# Designing a nanobody against a Kurthia alkylhydroperoxidase

Target, an alkylhydroperoxidase from Kurthia (possibly one domain of it): MTPFQQLLSFDLTVQSLWGKMSEVLEKDNHLSADLKEEVRKTLAQENGCLYCKAKGKPNPRLYDEKMAVCTGYAEAFLKSKGQTPLAVTEVLNDYLTKEEKDELLAFICFITASQYLGALHQLQPIISK

Starting nanobody, numbered sequentially along the chain: QVQLQESGGGLVQPGGSLRLSCAASGRTLSDATTSWFRQAPGKEREFVAVAIWVYGRTFYADSVQGRFTVSRDDAKNTVYLQMNSLKPEDTAVYYCAILVRFSGRPAYRYWGQGTQVTVSS

A model of the two together, with the target as the first chain:
Amino acid sequence: MTPFQQLLSFDLTVQSLWGKMSEVLEKDNHLSADLKEEVRKTLAQENGCLYCKAKGKPNPRLYDEKMAVCTGYAEAFLKSKGQTPLAVTEVLNDYLTKEEKDELLAFICFITASQYLGALHQLQPIISK
Amino acid sequence: QVQLQESGGGLVQPGGSLRLSCAASGRTLSDATTSWFRQAPGKEREFVAVAIWVYGRTFYADSVQGRFTVSRDDAKNTVYLQMNSLKPEDTAVYYCAILVRFSGRPAYRYWGQGTQVTVSS
Repeated sequence: MTPFQQLLSFDLTVQSLWGKMSEVLEKDNHLSADLKEEVRKTLAQENGCLYCKAKGKPNPRLYDEKMAVCTGYAEAFLKSKGQTPLAVTEVLNDYLTKEEKDELLAFICFITASQYLGALHQLQPIISK
Repeated sequence: QVQLQESGGGLVQPGGSLRLSCAASGRTLSDATTSWFRQAPGKEREFVAVAIWVYGRTFYADSVQGRFTVSRDDAKNTVYLQMNSLKPEDTAVYYCAILVRFSGRPAYRYWGQGTQVTVSS
């Protein structure tokens, strides 16, 4: 069991469903797993979970235009606390299908909840020695 | 009716600099996303940079990171690509583009005509 999974040990049903949701949302779907991992890393820089942040930094050198738009949206989300201006959201409409946009928003919200849980528990990176 | 016109291309030696311009008419650039692409002979058009003005963010392809900078002049409705430390592999036709949403239609990408950049001894 990962250190994060142990945070949900208060209820094995919640732990199982949270894990299944993570598995489904993180794999290739309308959006690639690679794109979503860059979004996760972007969110982790600011959401306060040191364990989550330690899993890697965003790598903008690998971005195409779509990845830039999606990770840039995640940055805007972090600044606005979910009150993202219409003009910012409209950029997504220009680059994503409806299905891709709906998936991105659900992924951002789920990952934010997970990272807040890690942050609230002060979950630390795994360090040998 | 949106029109984009690139200018500022030319012949330059390795290590030199050029500044490309993308002048827009028919739409204000302030709320748009402006992208730069390039196409070398025999290759597919490749991403160079995207400025997402409403985010206040610009992203660059790895091959140009640290050498190229996007800026704009709102009064002139013009976007610039400053290209420094140019290399022969930067030789290409450079295009600016914007993506525009029309009510009841899919978003449409407008392209400029392109401007040739040649980097050689």

Nothing here was measured in a lab: both the structures and the effects of mutations are computed predictions.

## 1. Ser35 and Arg57

Problem: The starting nanobody is the first incumbent, or best design so far. Its Ser35 (CDR1) hydrogen-bonds to target Glu65, and its Arg57 (CDR2) forms a salt bridge with target Glu75. What follows from Ser35 to Arg and Arg57 to Gln?

Solution: The design is expected to be a much weaker binder and is dropped. It has no reliable pose. Arginine could complement Glu65 but may be too long here, while neutral glutamine cannot form the salt bridge.

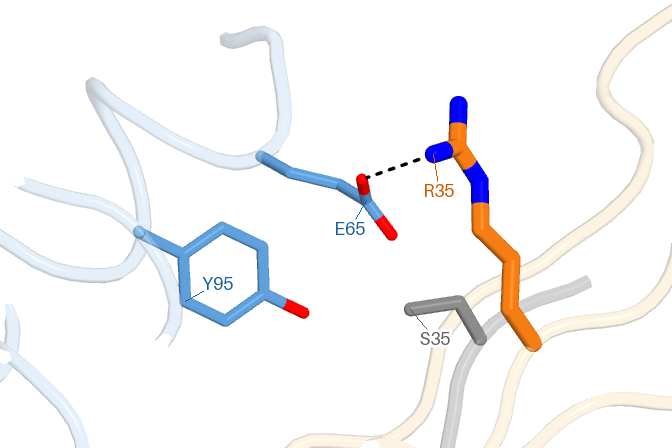
Ser35 to Arg near target Glu65 and Tyr95, with the old side chain gray, the new one orange and target residues blue. Here and below, any dashes link polar atoms that lie close in one sampled model; only those that persist from model to model count as bonds in the text.

## 2. Tyr55 and Arg101

Problem: Binder Tyr55 (CDR2) lies against target Val69, Gly72, Tyr73, Val88 and Val91 and hydrogen-bonds to Val69's backbone. Binder Arg101 (CDR3) pairs with target Asp94. How do Tyr55 to Asn and Arg101 to Thr fare?

Solution: Together they are computed to be strongly unfavorable, and the incumbent stays. No dependable complex emerges. Small, polar asparagine probably suits this largely nonpolar patch poorly, and threonine gives up the charge pairing.

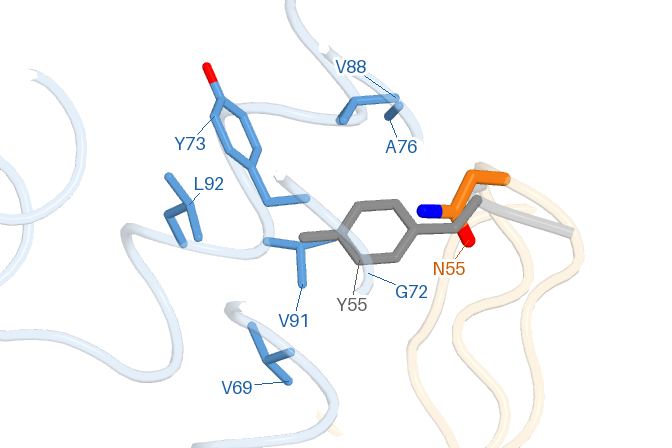
Tyr55 to Asn, overlaid on the incumbent's pose, near target Val69, Gly72, Tyr73 and Val88.

## 3. Ile52 and Ala107

Problem: Binder Ile52 (CDR2) touches target Val69 and Val91, and binder Ala107 (CDR3) touches target Asp94. What comes of Ile52 to Arg with Ala107 to Ser?

Solution: A much weaker binder is expected, so neither mutation is kept. Its placement is uncertain. Burying a charge between valines seems the likelier problem, though the serine is not tested separately.

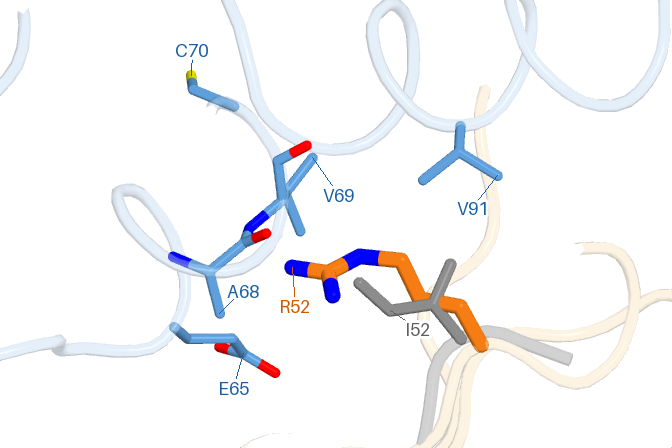
Ile52 to Arg, overlaid on the incumbent's pose, near target Ala68, Val69 and Val91.

## 4. Tyr55 and Arg109

Problem: Binder Tyr55 uses its ring for packing and its hydroxyl for hydrogen bonding, while binder Arg109 (CDR3) forms a salt bridge with target Glu65. What is the effect of Tyr55 to Phe and Arg109 to Thr?

Solution: The pair is computed to be highly unfavorable and is discarded. The nanobody cannot be placed with confidence. Phenylalanine keeps the ring, so the missing charge beside Glu65 is a plausible cause, although the hydroxyl goes too.

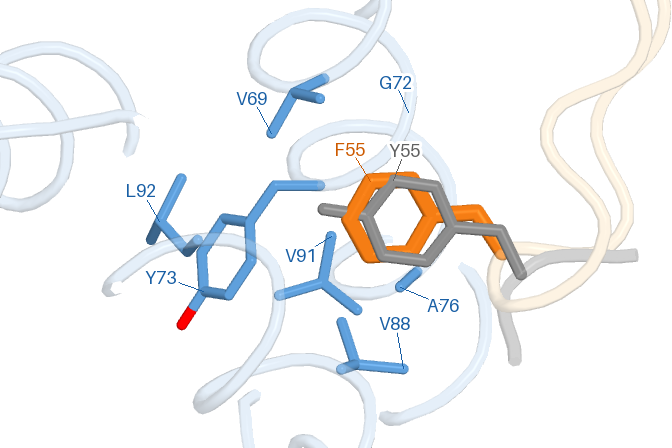
Tyr55 to Phe near target Val69, Gly72, Tyr73 and Val88.

## 5. Val50 and Phe59

Problem: In the binder's CDR2, Val50 contacts target Glu65, and Phe59 rests on target Tyr63, Ala68 and Gly72. What do Val50 to Ile and Phe59 to Val do?

Solution: This design is expected to be a stronger binder and becomes the incumbent. Ile50 now also reaches target Tyr95, and Val59 meets target Pro60, Tyr63 and Ala68. Binder Thr33 gains target Val91, while binder Arg57 hydrogen-bonds to target Thr71 and Ala68's backbone. Filling space at 50 while trimming 59 may let the surfaces fit more closely.

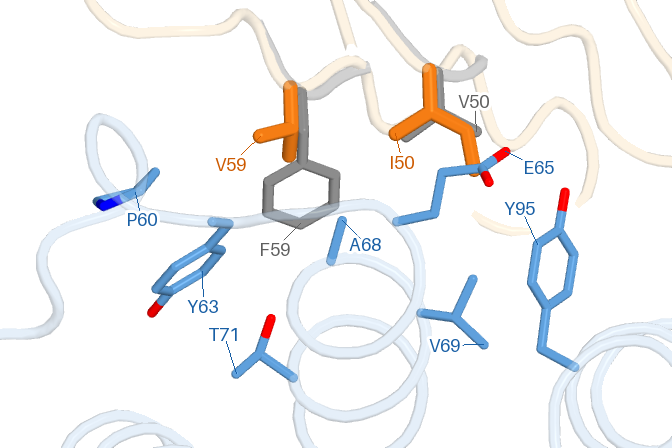
Val50 to Ile and Phe59 to Val near target Tyr63, Glu65, Ala68 and Tyr95.

## 6. Val54 and Ala107

Problem: Binder Val54 (CDR2) sits against target Ala87 and Val88, and binder Ala107 against target Asp94. How does a design with Val54 to Arg and Ala107 to Gly compare?

Solution: It is expected to be a weaker binder, and the incumbent stands. Arg54 touches target Ala87 and Val91 and pairs with Glu90, while Gly107 makes a backbone hydrogen bond with Asp94. However, binder Arg101 loses its Asp94 salt bridge, and binder Thr33 and Val59 lose some packing. The new bonds apparently do not repay those losses.

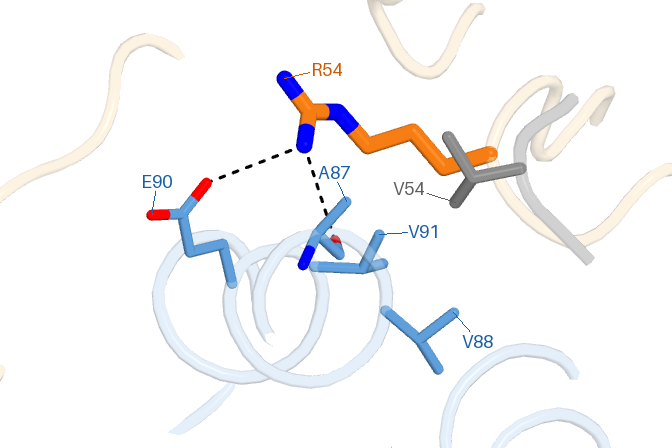
Val54 to Arg near target Ala87, Val88, Glu90 and Val91.

## 7. Tyr55 and Arg57

Problem: Binder Tyr55 covers the patch around target Val69 and Val88. Binder Arg57 contacts target Ala68, Thr71 and Gly72 and pairs with Glu75. Where do Tyr55 to Ile and Arg57 to Lys lead?

Solution: The combination is computed to be favorable and is carried forward. Ile55 touches only target Gly72 and Val88, and Lys57 retains the Thr71 hydrogen bond and Glu75 salt bridge. Binder Asp62 loses a backbone hydrogen bond to target Arg61. Both mutations preserve the local chemistry, but the reduced contacts do not explain the gain.

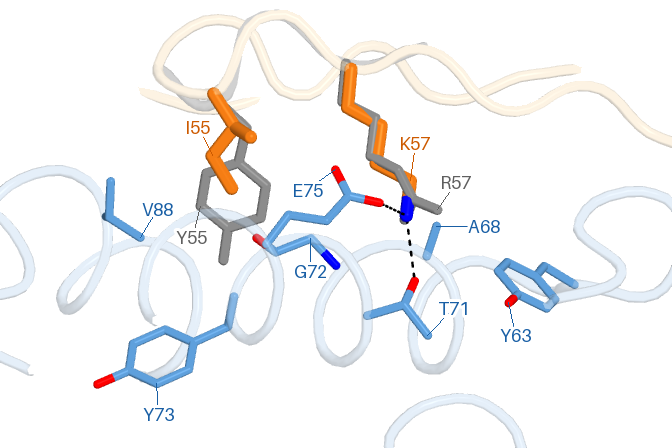
Tyr55 to Ile and Arg57 to Lys near target Thr71, Gly72, Glu75 and Val88.

## 8. Leu99 and Tyr108

Problem: In the binder's CDR3, Leu99 contacts target Asp94 and Tyr95, whereas Tyr108 has no lasting contact with the target. What happens with Leu99 to Met and Tyr108 to Lys?

Solution: A stronger binder is expected, and it replaces the incumbent. Met99 keeps the same partners, and Lys108 has no stable contact either. Binder Arg101 leaves target Asn93 and adds a salt bridge with Glu90, while binder Asp62 regains its backbone bond to target Arg61. The benefit may be indirect, through loop positioning or added positive charge near an acidic surface.

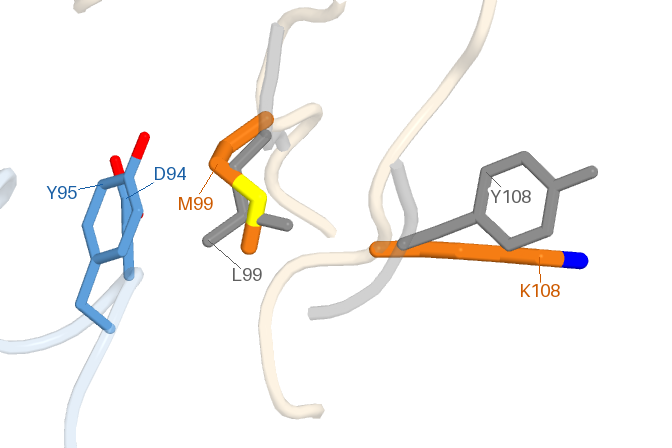
Leu99 to Met and Tyr108 to Lys, with target Asp94 and Tyr95.

## 9. Ala107 and Arg109

Problem: Binder Ala107 touches target Asp94, and binder Arg109 pairs with target Glu65. What results from Ala107 to Leu and Arg109 to Lys?

Solution: These mutations are computed to be unfavorable and are not kept. Leu107 still touches Asp94 and Lys109 still pairs with Glu65, but binder Arg101 loses its packing against target Glu90 and Asp94. Leucine may crowd that arginine, or lysine may anchor the loop less well.

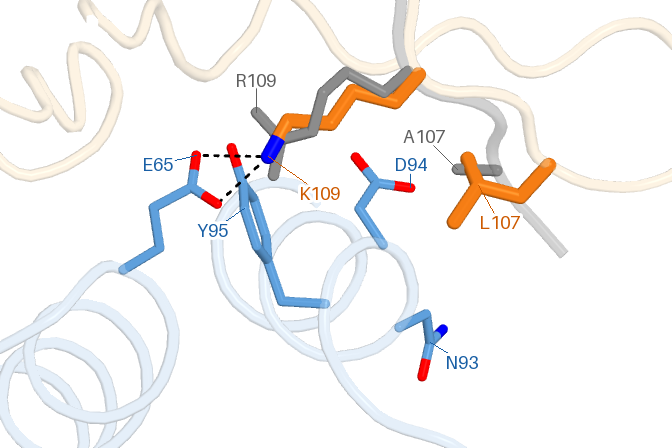
Ala107 to Leu and Arg109 to Lys near target Glu65, Asp94 and Tyr95.

## 10. Thr33 and Ile50

Problem: Binder Thr33 (CDR1) contacts target Val91 and hydrogen-bonds to Tyr95. Binder Ile50 lies against target Glu65 and Tyr95. How do Thr33 to Leu and Ile50 to Asp perform?

Solution: The result is expected to be a far weaker binder, leaving the incumbent in place. No trustworthy pose is found. Aspartate probably repels Glu65, and leucine lacks threonine's hydrogen-bonding hydroxyl.

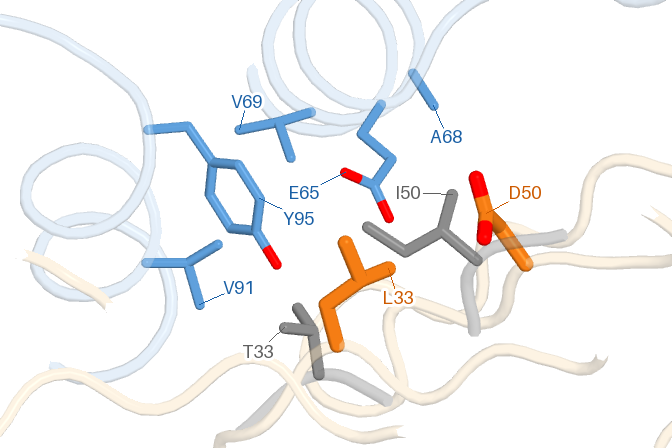
Thr33 to Leu and Ile50 to Asp near target Glu65, Val91 and Tyr95.

## 11. Ile55 and Val59

Problem: Binder Ile55 meets target Gly72 and Val88, and binder Val59 meets target Tyr63 and Ala68. What is the outcome of Ile55 to Tyr with Val59 to Gly?

Solution: The change is computed to be unfavorable and is set aside. Tyr55 recovers its broad packing and hydrogen-bonds to target Val88's backbone, but Gly59 only grazes target Leu62. Despite some new packing elsewhere, binder Thr33 and Lys57 lose their hydrogen bonds to target Tyr95 and Thr71. Emptying position 59 may shift the nanobody, though tyrosine could contribute.

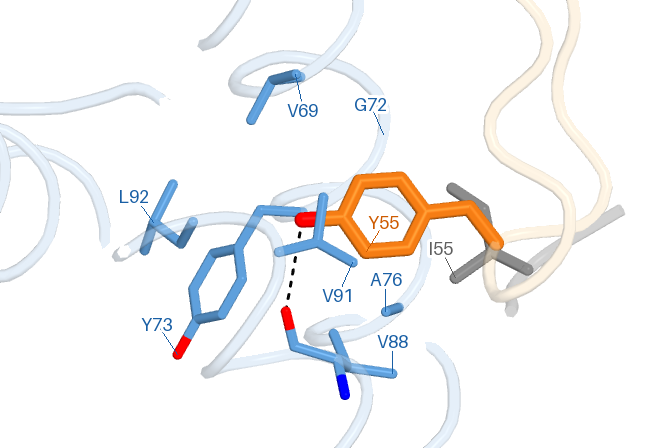
Ile55 to Tyr near target Val69, Gly72, Tyr73 and Val88.

## 12. Lys57 and Arg109

Problem: Binder Lys57 hydrogen-bonds to target Thr71 and pairs with Glu75, while binder Arg109 pairs with target Glu65. What follows from Lys57 to Trp and Arg109 to Lys?

Solution: Expected to be a much weaker binder, this design is dropped. Trp57 lies across target Thr71, Gly72 and Glu75 without either polar bond, and Lys109 keeps its salt bridge. Binder Ile50, Ile52 and Arg101 each lose some packing. Lys109 brought a smaller setback in design 9, suggesting that losing the charge at 57 matters, though the accompanying mutations differ.

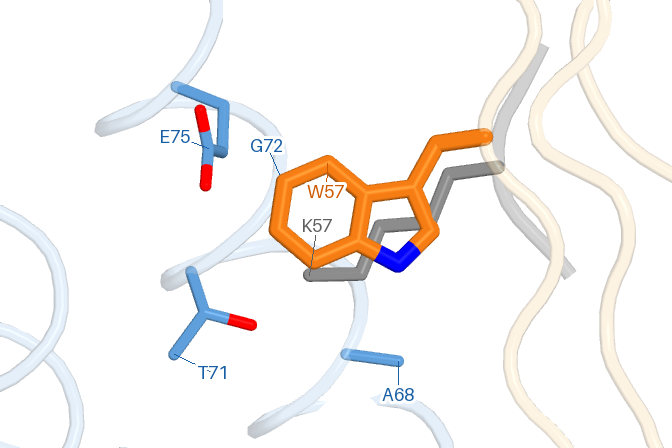
Lys57 to Trp near target Thr71, Gly72 and Glu75.

## 13. Ser35 and Ile55

Problem: Binder Ser35 hydrogen-bonds to target Glu65, and binder Ile55 rests on target Gly72 and Val88. What do Ser35 to Gly and Ile55 to Gln bring?

Solution: They are computed to be strongly unfavorable, so the incumbent remains. The binding arrangement is unresolved. Glycine removes the hydroxyl and glutamine puts an amide on a nonpolar patch, and either could be responsible.

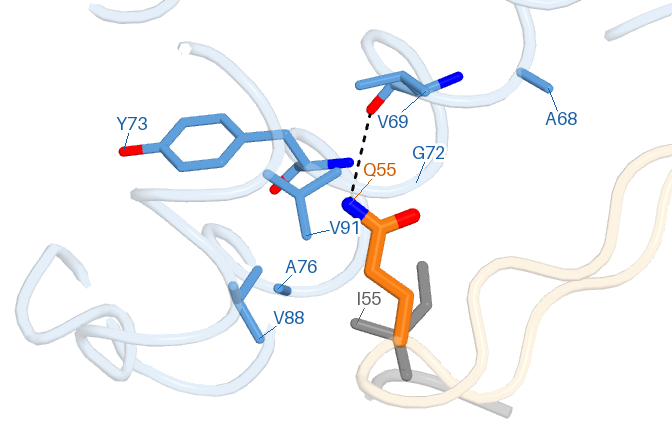
Ile55 to Gln near target Val69, Gly72 and Val88.

## 14. Ile55 and Arg101

Problem: Binder Ile55 contacts target Gly72 and Val88, while binder Arg101 forms salt bridges with target Glu90 and Asp94. How do Ile55 to Pro and Arg101 to Leu fare?

Solution: A far weaker binder is expected, and both mutations are discarded. No convincing pose appears. Leucine cannot pair with either acid, and proline, although nonpolar, may distort CDR2.

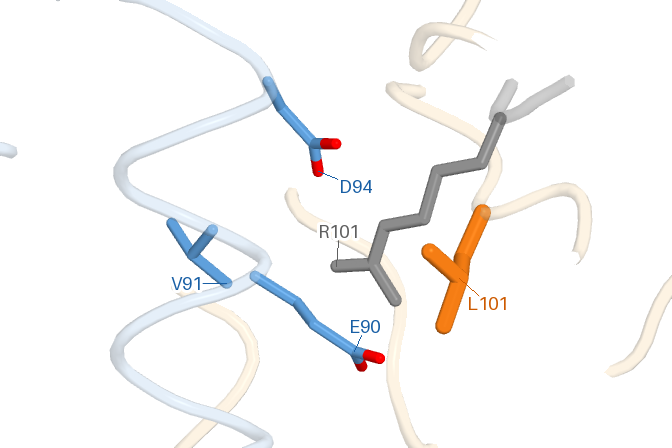
Arg101 to Leu, overlaid on the incumbent's pose, near target Glu90, Val91 and Asp94.

## 15. Val54 and Val59

Problem: Binder Val54 touches target Ala87 and Val88, and binder Val59 touches target Tyr63 and Ala68. What comes of Val54 to Ala with Val59 to His?

Solution: The pair is computed to be highly unfavorable and is not adopted. Ala54 reaches only Ala87, while His59 keeps both partners. Binder Thr33 loses target Val91 and its Tyr95 hydrogen bond, and binder Phe47 loses target Asp64. Less bulk at 54 and a polar ring at 59 may unsettle the fit.

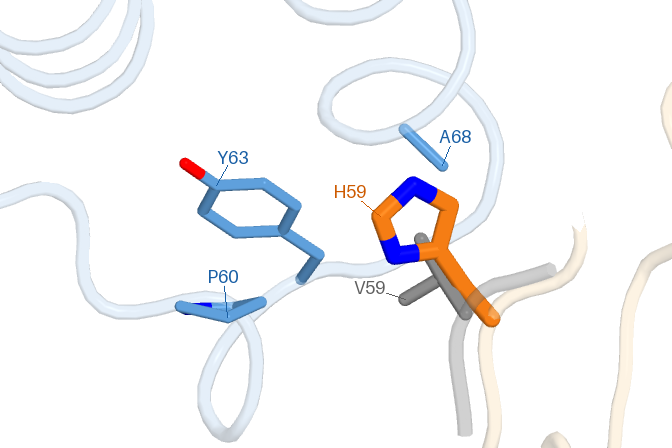
Val59 to His near target Pro60, Tyr63 and Ala68.

## What this target wants

Design 8 is the best overall and is expected to be a much stronger binder than the start, with a confidently predicted interface. It carries Val50 to Ile, Tyr55 to Ile, Arg57 to Lys, Phe59 to Val, Leu99 to Met and Tyr108 to Lys.

Final sequence: QVQLQESGGGLVQPGGSLRLSCAASGRTLSDATTSWFRQAPGKEREFVAIAIWVIGKTVYADSVQGRFTVSRDDAKNTVYLQMNSLKPEDTAVYYCAIMVRFSGRPAKRYWGQGTQVTVSS

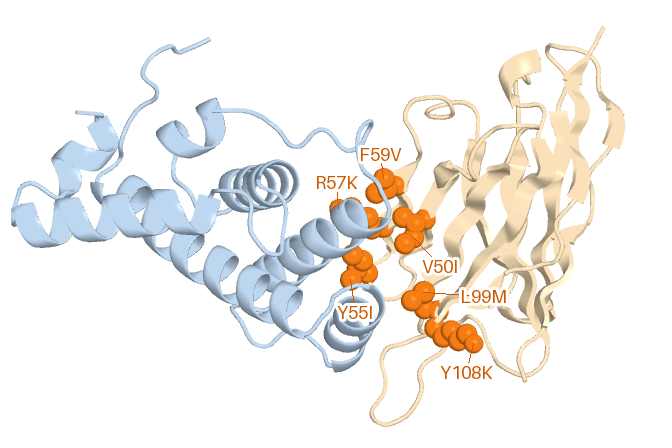
The final complex, with the target pale blue, the binder pale orange and side chains that differ from the start as orange spheres.

Because mutations came in pairs, each position's preference is an inference. The predictions favor positive binder side chains facing the target's acids: Lys57 at Glu75, Arg101 at Glu90 and Asp94, and Arg109 at Glu65. They also favor small hydroxyl-bearing residues in CDR1, with Thr33 bonding to target Tyr95 and Ser35 to target Glu65.

For packing, they favor medium-sized nonpolar side chains. Binder Ile50, Ile52, Val54, Ile55, Val59 and Met99 cover the mostly helical surface around target Ala68, Val69, Gly72, Val88 and Tyr95, and small Ala107 fits beside target Asp94. In the binder's framework, Phe37 and Phe47 rest on target Glu65, and Asp62 pairs with target Arg61, though these were never varied.

The predictions argue against removing the positive charges at binder positions 57, 101 and 109, placing an acid beside target Glu65, putting charged or strongly polar side chains on the nonpolar patches, or shrinking binder positions 35, 54 and 59 until their contacts disappear.